# Side-chain swaps in an antibody Fv against a ComFB family protein

The target is a late competence development ComFB family protein from Acidithiobacillus sp., possibly just one domain of it.

Target sequence: MGRPINLFESLVEDVLRQFTDDEEEFCDAMAMALNGIQPHYYCRPETISMMNAAEAEMEDCRFQAEESAKKALTYVRHYPKPQKL

Starting Fv, numbered sequentially along each chain: VH: DVQLQESGPSLVKPSQTLSLTCSVTGDSVTSDAWSWIRKFPGNRLEYMGYVLPSGFYYYNPSLKSRISITRDTSKNQYYLDLNSVTTEDTATYYCANEKNGYWGQGTLVTVSA VL: DIVLTQSPATLSVTPGNSVSLSCRASQSVEDWLHWYQQKSHESPRLLIKFASTLESGIPSRFSGSGSGTDFTLSINSVETEDFGMYFCQQVLSSPRTFGGGTKLEIK

Predicted structure:
Amino acid sequence: MGRPINLFESLVEDVLRQFTDDEEEFCDAMAMALNGIQPHYYCRPETISMMNAAEAEMEDCRFQAEESAKKALTYVRHYPKPQKL
Amino acid sequence: DVQLQESGPSLVKPSQTLSLTCSVTGDSVTSDAWSWIRKFPGNRLEYMGYVLPSGFYYYNPSLKSRISITRDTSKNQYYLDLNSVTTEDTATYYCANEKNGYWGQGTLVTVSA
Amino acid sequence: DIVLTQSPATLSVTPGNSVSLSCRASQSVEDWLHWYQQKSHESPRLLIKFASTLESGIPSRFSGSGSGTDFTLSINSVETEDFGMYFCQQVLSSPRTFGGGTKLEIK
Repeated sequence: MGRPINLFESLVEDVLRQFTDDEEEFCDAMAMALNGIQPHYYCRPETISMMNAAEAEMEDCRFQAEESAKKALTYVRHYPKPQKL
Repeated sequence: DVQLQESGPSLVKPSQTLSLTCSVTGDSVTSDAWSWIRKFPGNRLEYMGYVLPSGFYYYNPSLKSRISITRDTSKNQYYLDLNSVTTEDTATYYCANEKNGYWGQGTLVTVSA
Repeated sequence: DIVLTQSPATLSVTPGNSVSLSCRASQSVEDWLHWYQQKSHESPRLLIKFASTLESGIPSRFSGSGSGTDFTLSINSVETEDFGMYFCQQVLSSPRTFGGGTKLEIK
């Protein structure tokens, strides 16, 4: 058994890569989005994929990722971190 | 630059499956969301769905029982299958990337007996 | 589905004059609104992202404004190459949706 993987890492990245090429913006939005979602860990990709063939659970995860990612990106685009110091 | 090109039949009979290929150059089909969009006569655009870098997909609910979007990473292509077509599916079909808003040239598919 | 209503359906203008195109959303899309241009027999071309961000390579005579439900694409001093169809697109909610378009034509 390998180390657990958080499903939302790839789902949130999938959303953000559609809307930003700025790596600082991406990193800030990624962190904010992941901190705003309850993690969904799994150990075996095939087990989660096969068991999540129940469309409702995967659809819910996609909606959560999309909502959290877009909320985070909206915030980061309007309130970027200062670069003074 | 990214380039996209649609290919497939220009005529499909009612009740058959419409199958299209988008060939991508200049980027990987695993690096962005890759979408299918269609334009009906009269200039109405409909977002059909996309496949994500992770391999997950999204389908417009109006099409979800009939649509399938898949990809082949070794050929750098992605595909549209639309089942059980009717004359109302006659449209120009475009593939597009989400990151840059680049679209292919479009391919007219006519559904006719 | 979020409905985007574009007005006017057709806009006739003499080159050199300025125009504004409207896009109204049935519910707030915040600033998750893009603008596309499509000329006859061409694929759509992205002009504006996130209501007001001009895409690289697009002439500065194009600008976008608005947030929430009311959006405007402005073209200062229209050139002959600008004639064609203009579509707004919201990308906040699934399914992503397009407006019905505004045709910009020579007067």

Every structure here, and every gain, loss or tie, was estimated by computation rather than measured.

## Mutant 1

Heavy-chain Ser54Leu with light-chain Arg96Phe gave a poorer predicted binder than the start, so neither was kept. In CDR-H2, Leu54 packed against the target's Ser10 and Asp14 and retained the backbone hydrogen bond to Asp14, but lost serine's side-chain bond. In CDR-L3, Phe96 traded a hydrogen bond to the target's Gln18 for packing on Gln18 and Phe19. The lost polar contacts may have outweighed removing a positive charge near the target's Lys70.

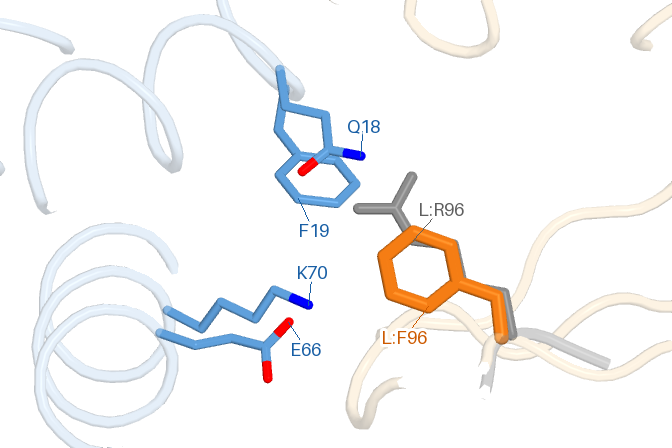
Light-chain Arg96Phe near Gln18, Phe19, Glu66 and Lys70, with the old side chain gray, the new one orange and target residues blue. Dashes in these pictures mark polar contacts in a single prediction; only those that persist from model to model count as bonds in the text.

## Mutant 2

On its own, light-chain Trp32Phe was expected to hurt badly and was dropped. This CDR-L1 tryptophan had lain against the target's Phe19, Lys70 and Leu73 and hydrogen-bonded to Thr74. With phenylalanine, the complex could not be modelled reliably. The smaller ring has no NH donor, so indole's size, its hydrogen bond or both probably mattered.

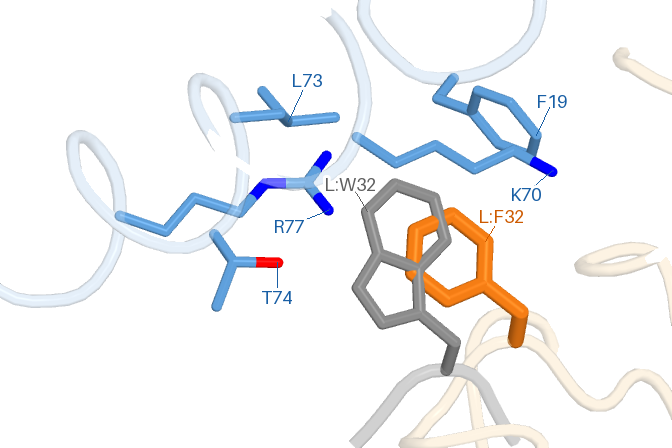
Light-chain Trp32Phe beside the target's Phe19, Lys70, Leu73, Thr74 and Arg77.

## Mutant 3

Heavy-chain Pro53Ala and Glu98Gln, combined with light-chain Trp32Phe and Val91Ala, made a far poorer predicted binder than the start. No dependable binding mode emerged. Pro53 had touched the target's Asp14, Glu98 its Gln18, and Val91 its Phe19 and Lys70. Since Trp32Phe was already damaging alone, this discarded mutant said little about the other swaps.

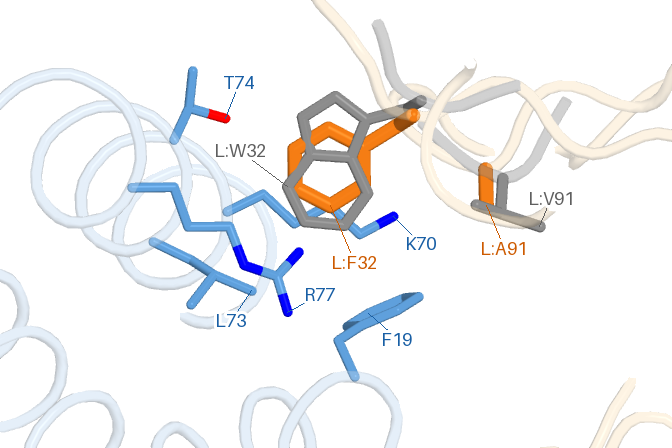
Light-chain Trp32Phe and Val91Ala with the target's Phe19, Lys70, Leu73, Thr74 and Arg77.

## Mutant 4

Heavy-chain Tyr57Leu plus light-chain Ser94Gln was expected to help, and this became the best design so far. Tyr57 had only grazed the target's Arg62, whereas Leu57 hydrogen-bonded to it through the backbone. The longer Gln94 kept a hydrogen bond to the target's Glu66 and added packing, and heavy-chain Tyr50 also bonded to Glu66.

A better fit along that helix may have offset losses elsewhere: heavy-chain Lys99 left the target's Asp21, and light-chain Asp31 left its Arg77 and His78.

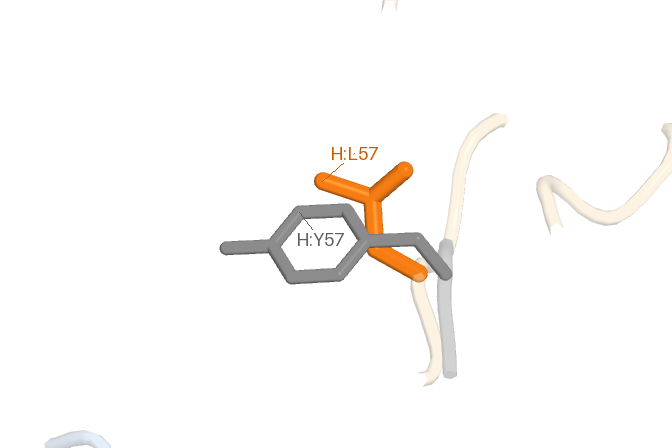
Heavy-chain Tyr57Leu, with no target residue near enough to draw.

## Mutant 5

Pairing heavy-chain Phe56Met with light-chain Val91Ile was expected to hurt relative to mutant 4, which stayed in place. Phe56 had packed on the target's Leu7, Leu11 and Met58; flexible methionine lost Leu7 and reached Arg62. Ile91 reproduced valine's contacts. That made the missing ring the likelier cause, though the swaps were not separated.

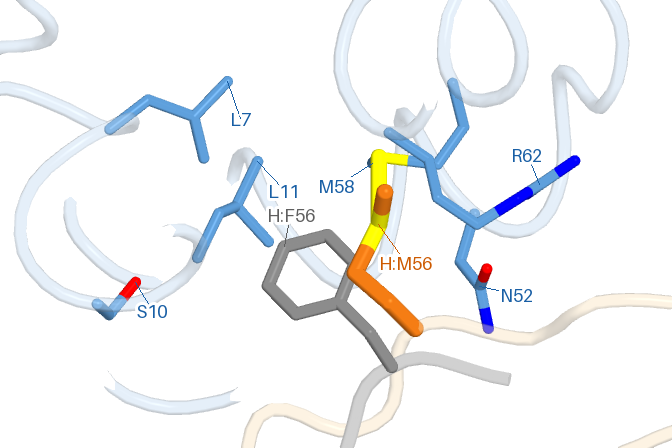
Heavy-chain Phe56Met among the target's Leu7, Ser10, Leu11, Asn52, Met58 and Arg62.

## Mutant 6

Heavy-chain Phe56Tyr was a poorer predicted binder than mutant 4 and was set aside. Tyrosine held on to the target's Leu11 but lost Leu7 and Met58, suggesting that this greasy patch accommodated a hydroxyl poorly. Heavy-chain Tyr50 also lost its bond to the target's Glu66, although light-chain Asp31 regained its salt bridge to Arg77.

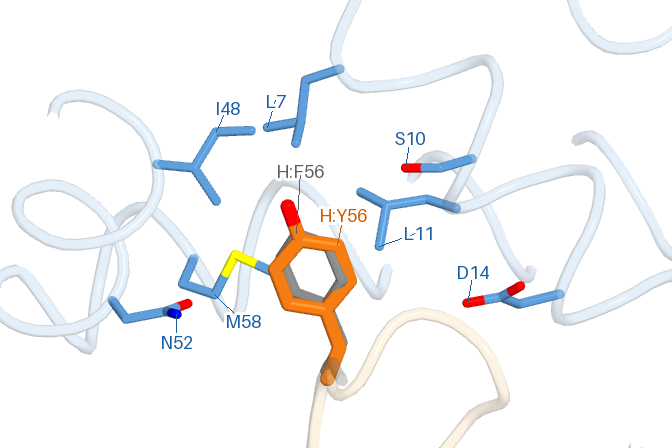
Heavy-chain Phe56Tyr with target residues including Leu7, Leu11, Ile48 and Met58.

## Mutant 7

Heavy-chain Ala33Tyr and light-chain Trp32Asp together were expected to hurt severely, so mutant 4 remained the base. The Fv could not be placed with confidence. Tyrosine added bulk where alanine had sat against the target's Gln18, while aspartate put a small charged group where indole had covered Phe19 and Leu73. Losing tryptophan might have been enough by itself.

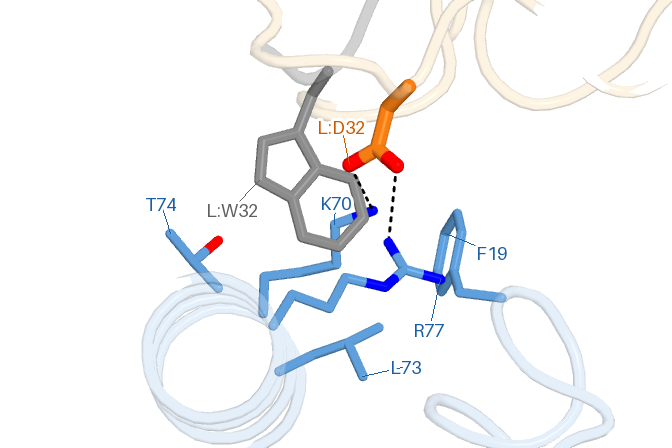
Light-chain Trp32Asp facing the target's Phe19, Lys70, Leu73, Thr74 and Arg77.

## Mutant 8

With light-chain Phe50Glu, the Fv was a much poorer predicted binder than mutant 4, and the swap was rejected. The CDR-L2 ring had packed on the target's Phe19 and Arg77. Glutamate formed a salt bridge to Arg77 but gave up that packing, and light-chain Trp32 lost its bond to the target's Thr74. Charge pairing apparently could not replace the aromatic surface.

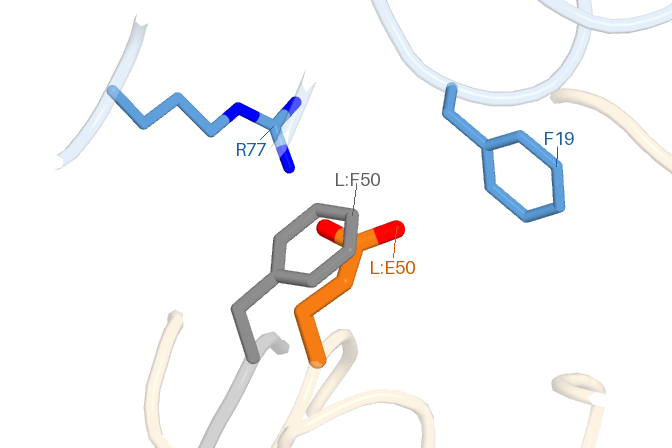
Light-chain Phe50Glu next to the target's Phe19 and Arg77.

## Mutant 9

Heavy-chain Ser54Asn with heavy-chain Lys99His was expected to hurt greatly against mutant 4, and neither went forward. Ser54 had hydrogen-bonded to the target's Asp14, while Lys99 in CDR-H3 had only brushed Arg17 and Gln18. The mutant had no trustworthy modelled arrangement, and the old contacts did not reveal which swap was responsible.

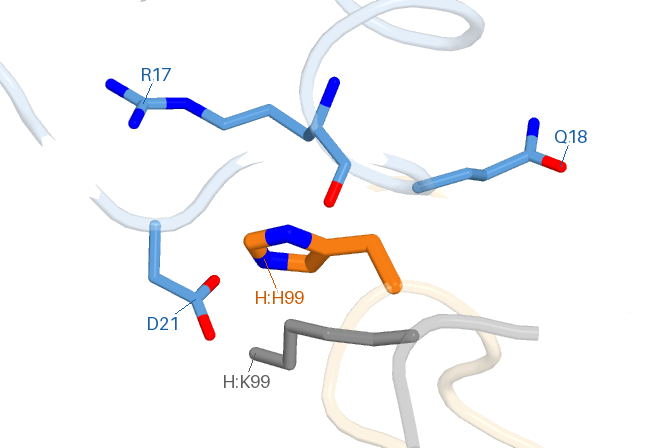
Heavy-chain Lys99His near the target's Arg17, Gln18 and Asp21.

## Mutant 10

Heavy-chain Ser54Val gave a better predicted binder than mutant 4 and took over as the best design so far. Valine kept the backbone bond to the target's Asp14 and exchanged the side-chain bond for packing on Ser10 and Ile48. Heavy-chain Tyr50 settled against the target's Arg62 and light-chain Asp31 paired with Arg77 again, while light-chain Gln94 lost its packing on Glu66.

Serine's hydroxyl thus looked dispensable. A compact hydrophobic group seemed to suit the site, and mutant 1's loss might have come from leucine's length or from its partner swap.

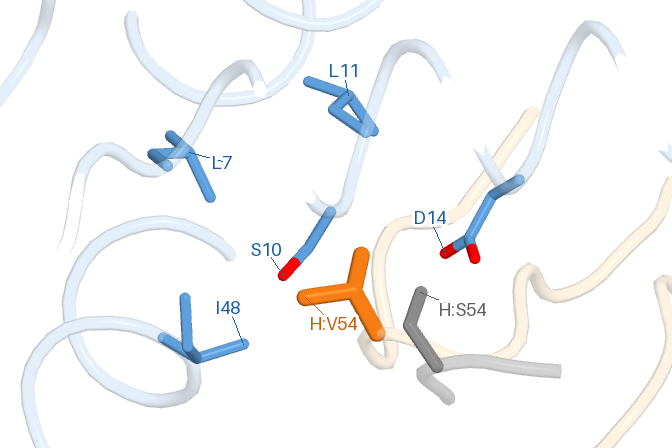
Heavy-chain Ser54Val beside the target's Leu7, Ser10, Leu11, Asp14 and Ile48.

## Mutant 11

Heavy-chain Leu57Tyr and Tyr58Phe, along with light-chain Gln94Ser and Pro95Asn, were expected to help relative to mutant 10. This became the best design so far, keeping Val54 while reversing both swaps from mutant 4.

The restored Tyr57 kept the backbone bond to the target's Arg62, and now also packed on Asn52 and Met58 and bonded to Asn52's backbone. Phe58 packed on Arg62 as tyrosine had. Ser94 bonded to both Arg62 and Glu66, while position 95 made no lasting contact before or after. Heavy-chain Phe56 additionally reached the target's Asn52, and light-chain Arg96 formed a salt bridge with Glu66. This richer network plausibly explained the gain, but no single swap could be credited.

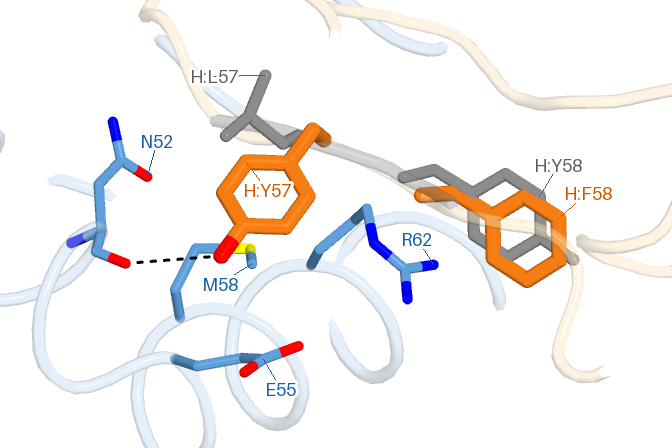
Heavy-chain Leu57Tyr and Tyr58Phe with the target's Asn52, Glu55, Met58 and Arg62.

## Mutant 12

Heavy-chain Phe58Val was expected to hurt compared with mutant 11 and was not retained. Valine still touched the target's Arg62, but heavy-chain Tyr50 no longer packed there, and light-chain Arg96 lost its salt bridge to Glu66. Light-chain Asp31 gained a bond to the target's His78. The larger ring may have helped hold its neighbours in position.

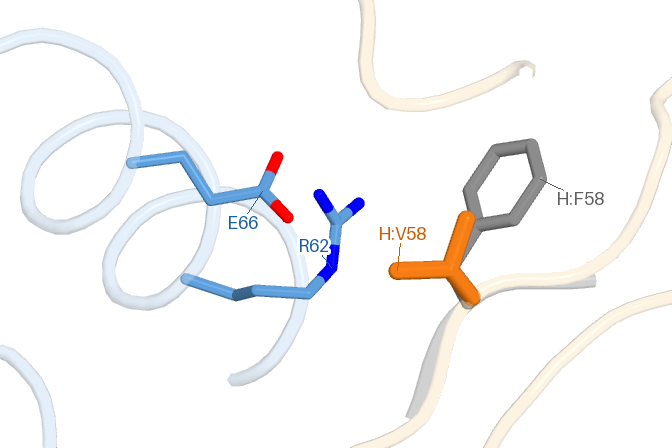
Heavy-chain Phe58Val by the target's Arg62 and Glu66.

## Mutant 13

Combining heavy-chain Pro53Ala, Val54Ala and Tyr57Leu with light-chain Trp32Lys produced a far poorer predicted binder, leaving mutant 11 ahead. No credible complex was found. The heavy-chain swaps shrank side chains that had packed on the target's Asp14, Leu11, Asn52 and Met58, while lysine replaced indole with a positive charge near its Lys70. Any of these could have contributed.

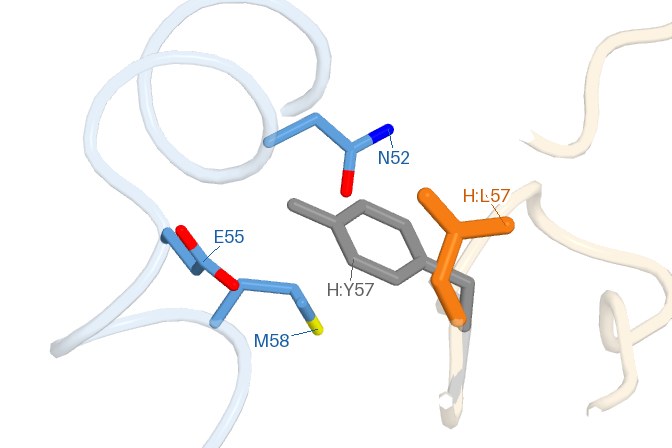
Heavy-chain Tyr57Leu, laid onto the earlier design's pose, near the target's Asn52, Glu55 and Met58.

## Mutant 14

Light-chain Glu30Asp and Glu55Gln were expected to make little difference, so mutant 11 was kept. The shorter Asp30 lost glutamate's hydrogen bond to the target's Thr74, suggesting that bond contributed little. Light-chain position 55 had no persistent target contact in either form.

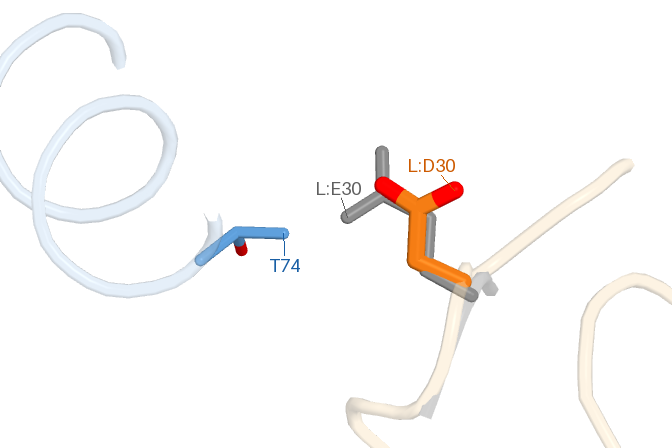
Light-chain Glu30Asp beside the target's Thr74.

## Mutant 15

Heavy-chain Leu52His and Tyr57Phe, with light-chain Leu92Glu and Ser94Thr, were expected to hurt substantially against mutant 11 and were discarded. The binding mode became uncertain. Leu52 had packed on the target's Asp14 and Arg62, and Leu92's backbone had bonded to Lys70. Phe57 lacked the hydroxyl for bonding to Asn52's backbone, and Thr94 added a methyl near Arg62 and Glu66. The individual effects could not be untangled.

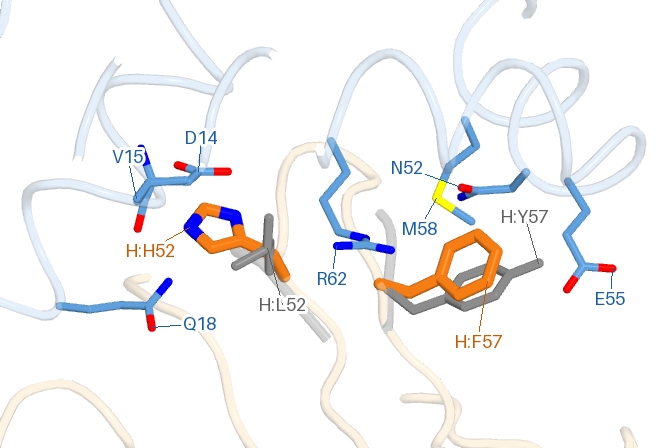
Heavy-chain Tyr57Phe and Leu52His, laid onto the earlier design's pose, with target residues including Asp14, Asn52, Met58 and Arg62.

## Mutant 16

Heavy-chain Gly55Pro plus light-chain Asp31His was a much poorer predicted binder than mutant 11, and both were dropped. Again, no reliable placement emerged. Gly55's backbone had bonded to the target's Asn52, and rigid proline may have distorted that loop. Histidine also removed the negative charge that had paired with the target's Arg77.

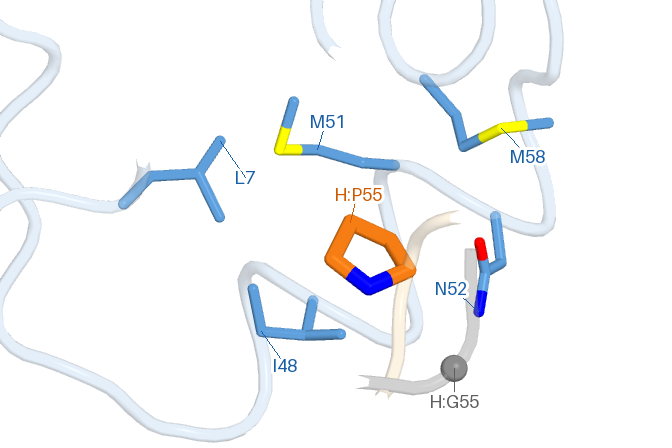
Heavy-chain Gly55Pro, laid onto the earlier design's pose, among the target's Leu7, Ile48, Met51, Asn52 and Met58.

## Mutant 17

Heavy-chain Pro53Arg and Phe56Leu were expected to hurt considerably, so mutant 11 stood. Arg53 made salt bridges to the target's Glu13 and Asp14. However, Phe56 had by now been packing on Leu7, Leu11, Ile48, Met51, Asn52 and Met58, and leucine kept only Met58. Heavy-chain Tyr50 lost the target's Arg62 and Glu66, and heavy-chain Tyr57 lost its bond to Asn52's backbone. The new ion pairs seemingly could not compensate.

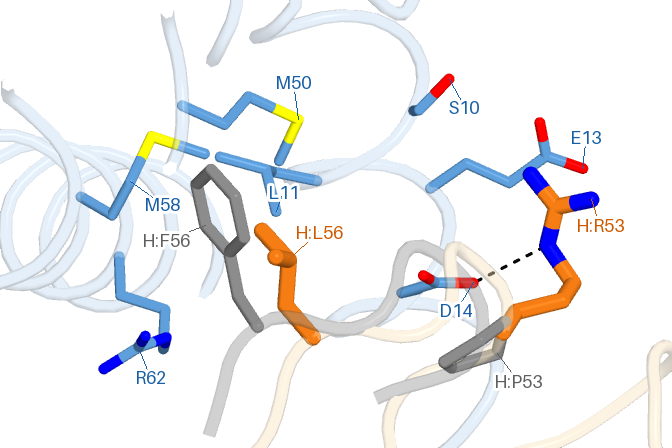
Heavy-chain Phe56Leu and Pro53Arg with target residues including Leu11, Glu13, Asp14 and Met58.

## Mutant 18

Heavy-chain Leu52Ser with Phe56Leu made a far poorer predicted binder than mutant 11 and was not kept. Ser52 traded packing on the target's Asp14 and Arg62 for a hydrogen bond to Asp14. Leu56 touched Ile48, Met51 and Arg62 but left Leu7, Leu11, Asn52 and Met58. Heavy-chain Tyr50 again lost the target's Arg62 and Glu66. Despite some new contacts elsewhere, the smaller side chains probably filled this surface too loosely.

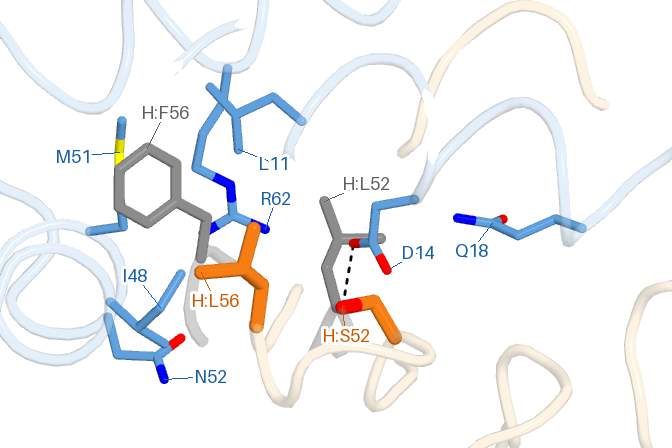
Heavy-chain Phe56Leu and Leu52Ser with target residues including Leu11, Asp14, Ile48, Met51 and Arg62.

## The best design overall

Mutant 11 finished best, a far better predicted binder than the start, with a confidently modelled interface. Its net swaps were heavy-chain Ser54Val and Tyr58Phe and light-chain Pro95Asn.

Final Fv: VH: DVQLQESGPSLVKPSQTLSLTCSVTGDSVTSDAWSWIRKFPGNRLEYMGYVLPVGFYFYNPSLKSRISITRDTSKNQYYLDLNSVTTEDTATYYCANEKNGYWGQGTLVTVSA VL: DIVLTQSPATLSVTPGNSVSLSCRASQSVEDWLHWYQQKSHESPRLLIKFASTLESGIPSRFSGSGSGTDFTLSINSVETEDFGMYFCQQVLSSNRTFGGGTKLEIK

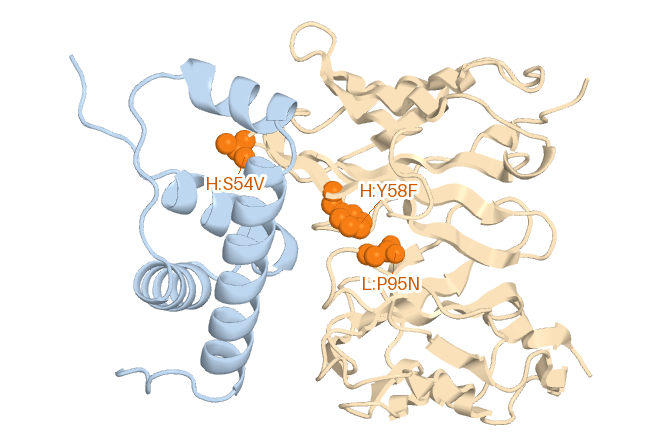
The final complex, with the target pale blue, the binder pale orange and side chains that differ from the start as orange spheres.

## What this target wants

The predictions favor aromatic cover on two hydrophobic patches. Heavy-chain Phe56 suited the target's Leu7, Leu11, Ile48, Met51 and Met58, with compact Val54 alongside, its backbone bonded to Asp14. Light-chain Trp32 and Phe50 suited the surface around the target's Phe19, Leu73 and Arg77.

They also favor a ring at heavy-chain 58 against the target's Arg62. Around it, the best design had heavy-chain Tyr57 reaching the target's Asn52, and heavy-chain Tyr50 with light-chain Ser94 and Arg96 engaging Glu66, though those residues were never tested singly. Light-chain 30 and 55 appeared to tolerate conservative swaps.

The predictions argue against replacing light-chain Trp32 or heavy-chain Phe56, even with similar aromatics, against shrinking heavy-chain Phe58, and against giving up ring packing to gain a salt bridge.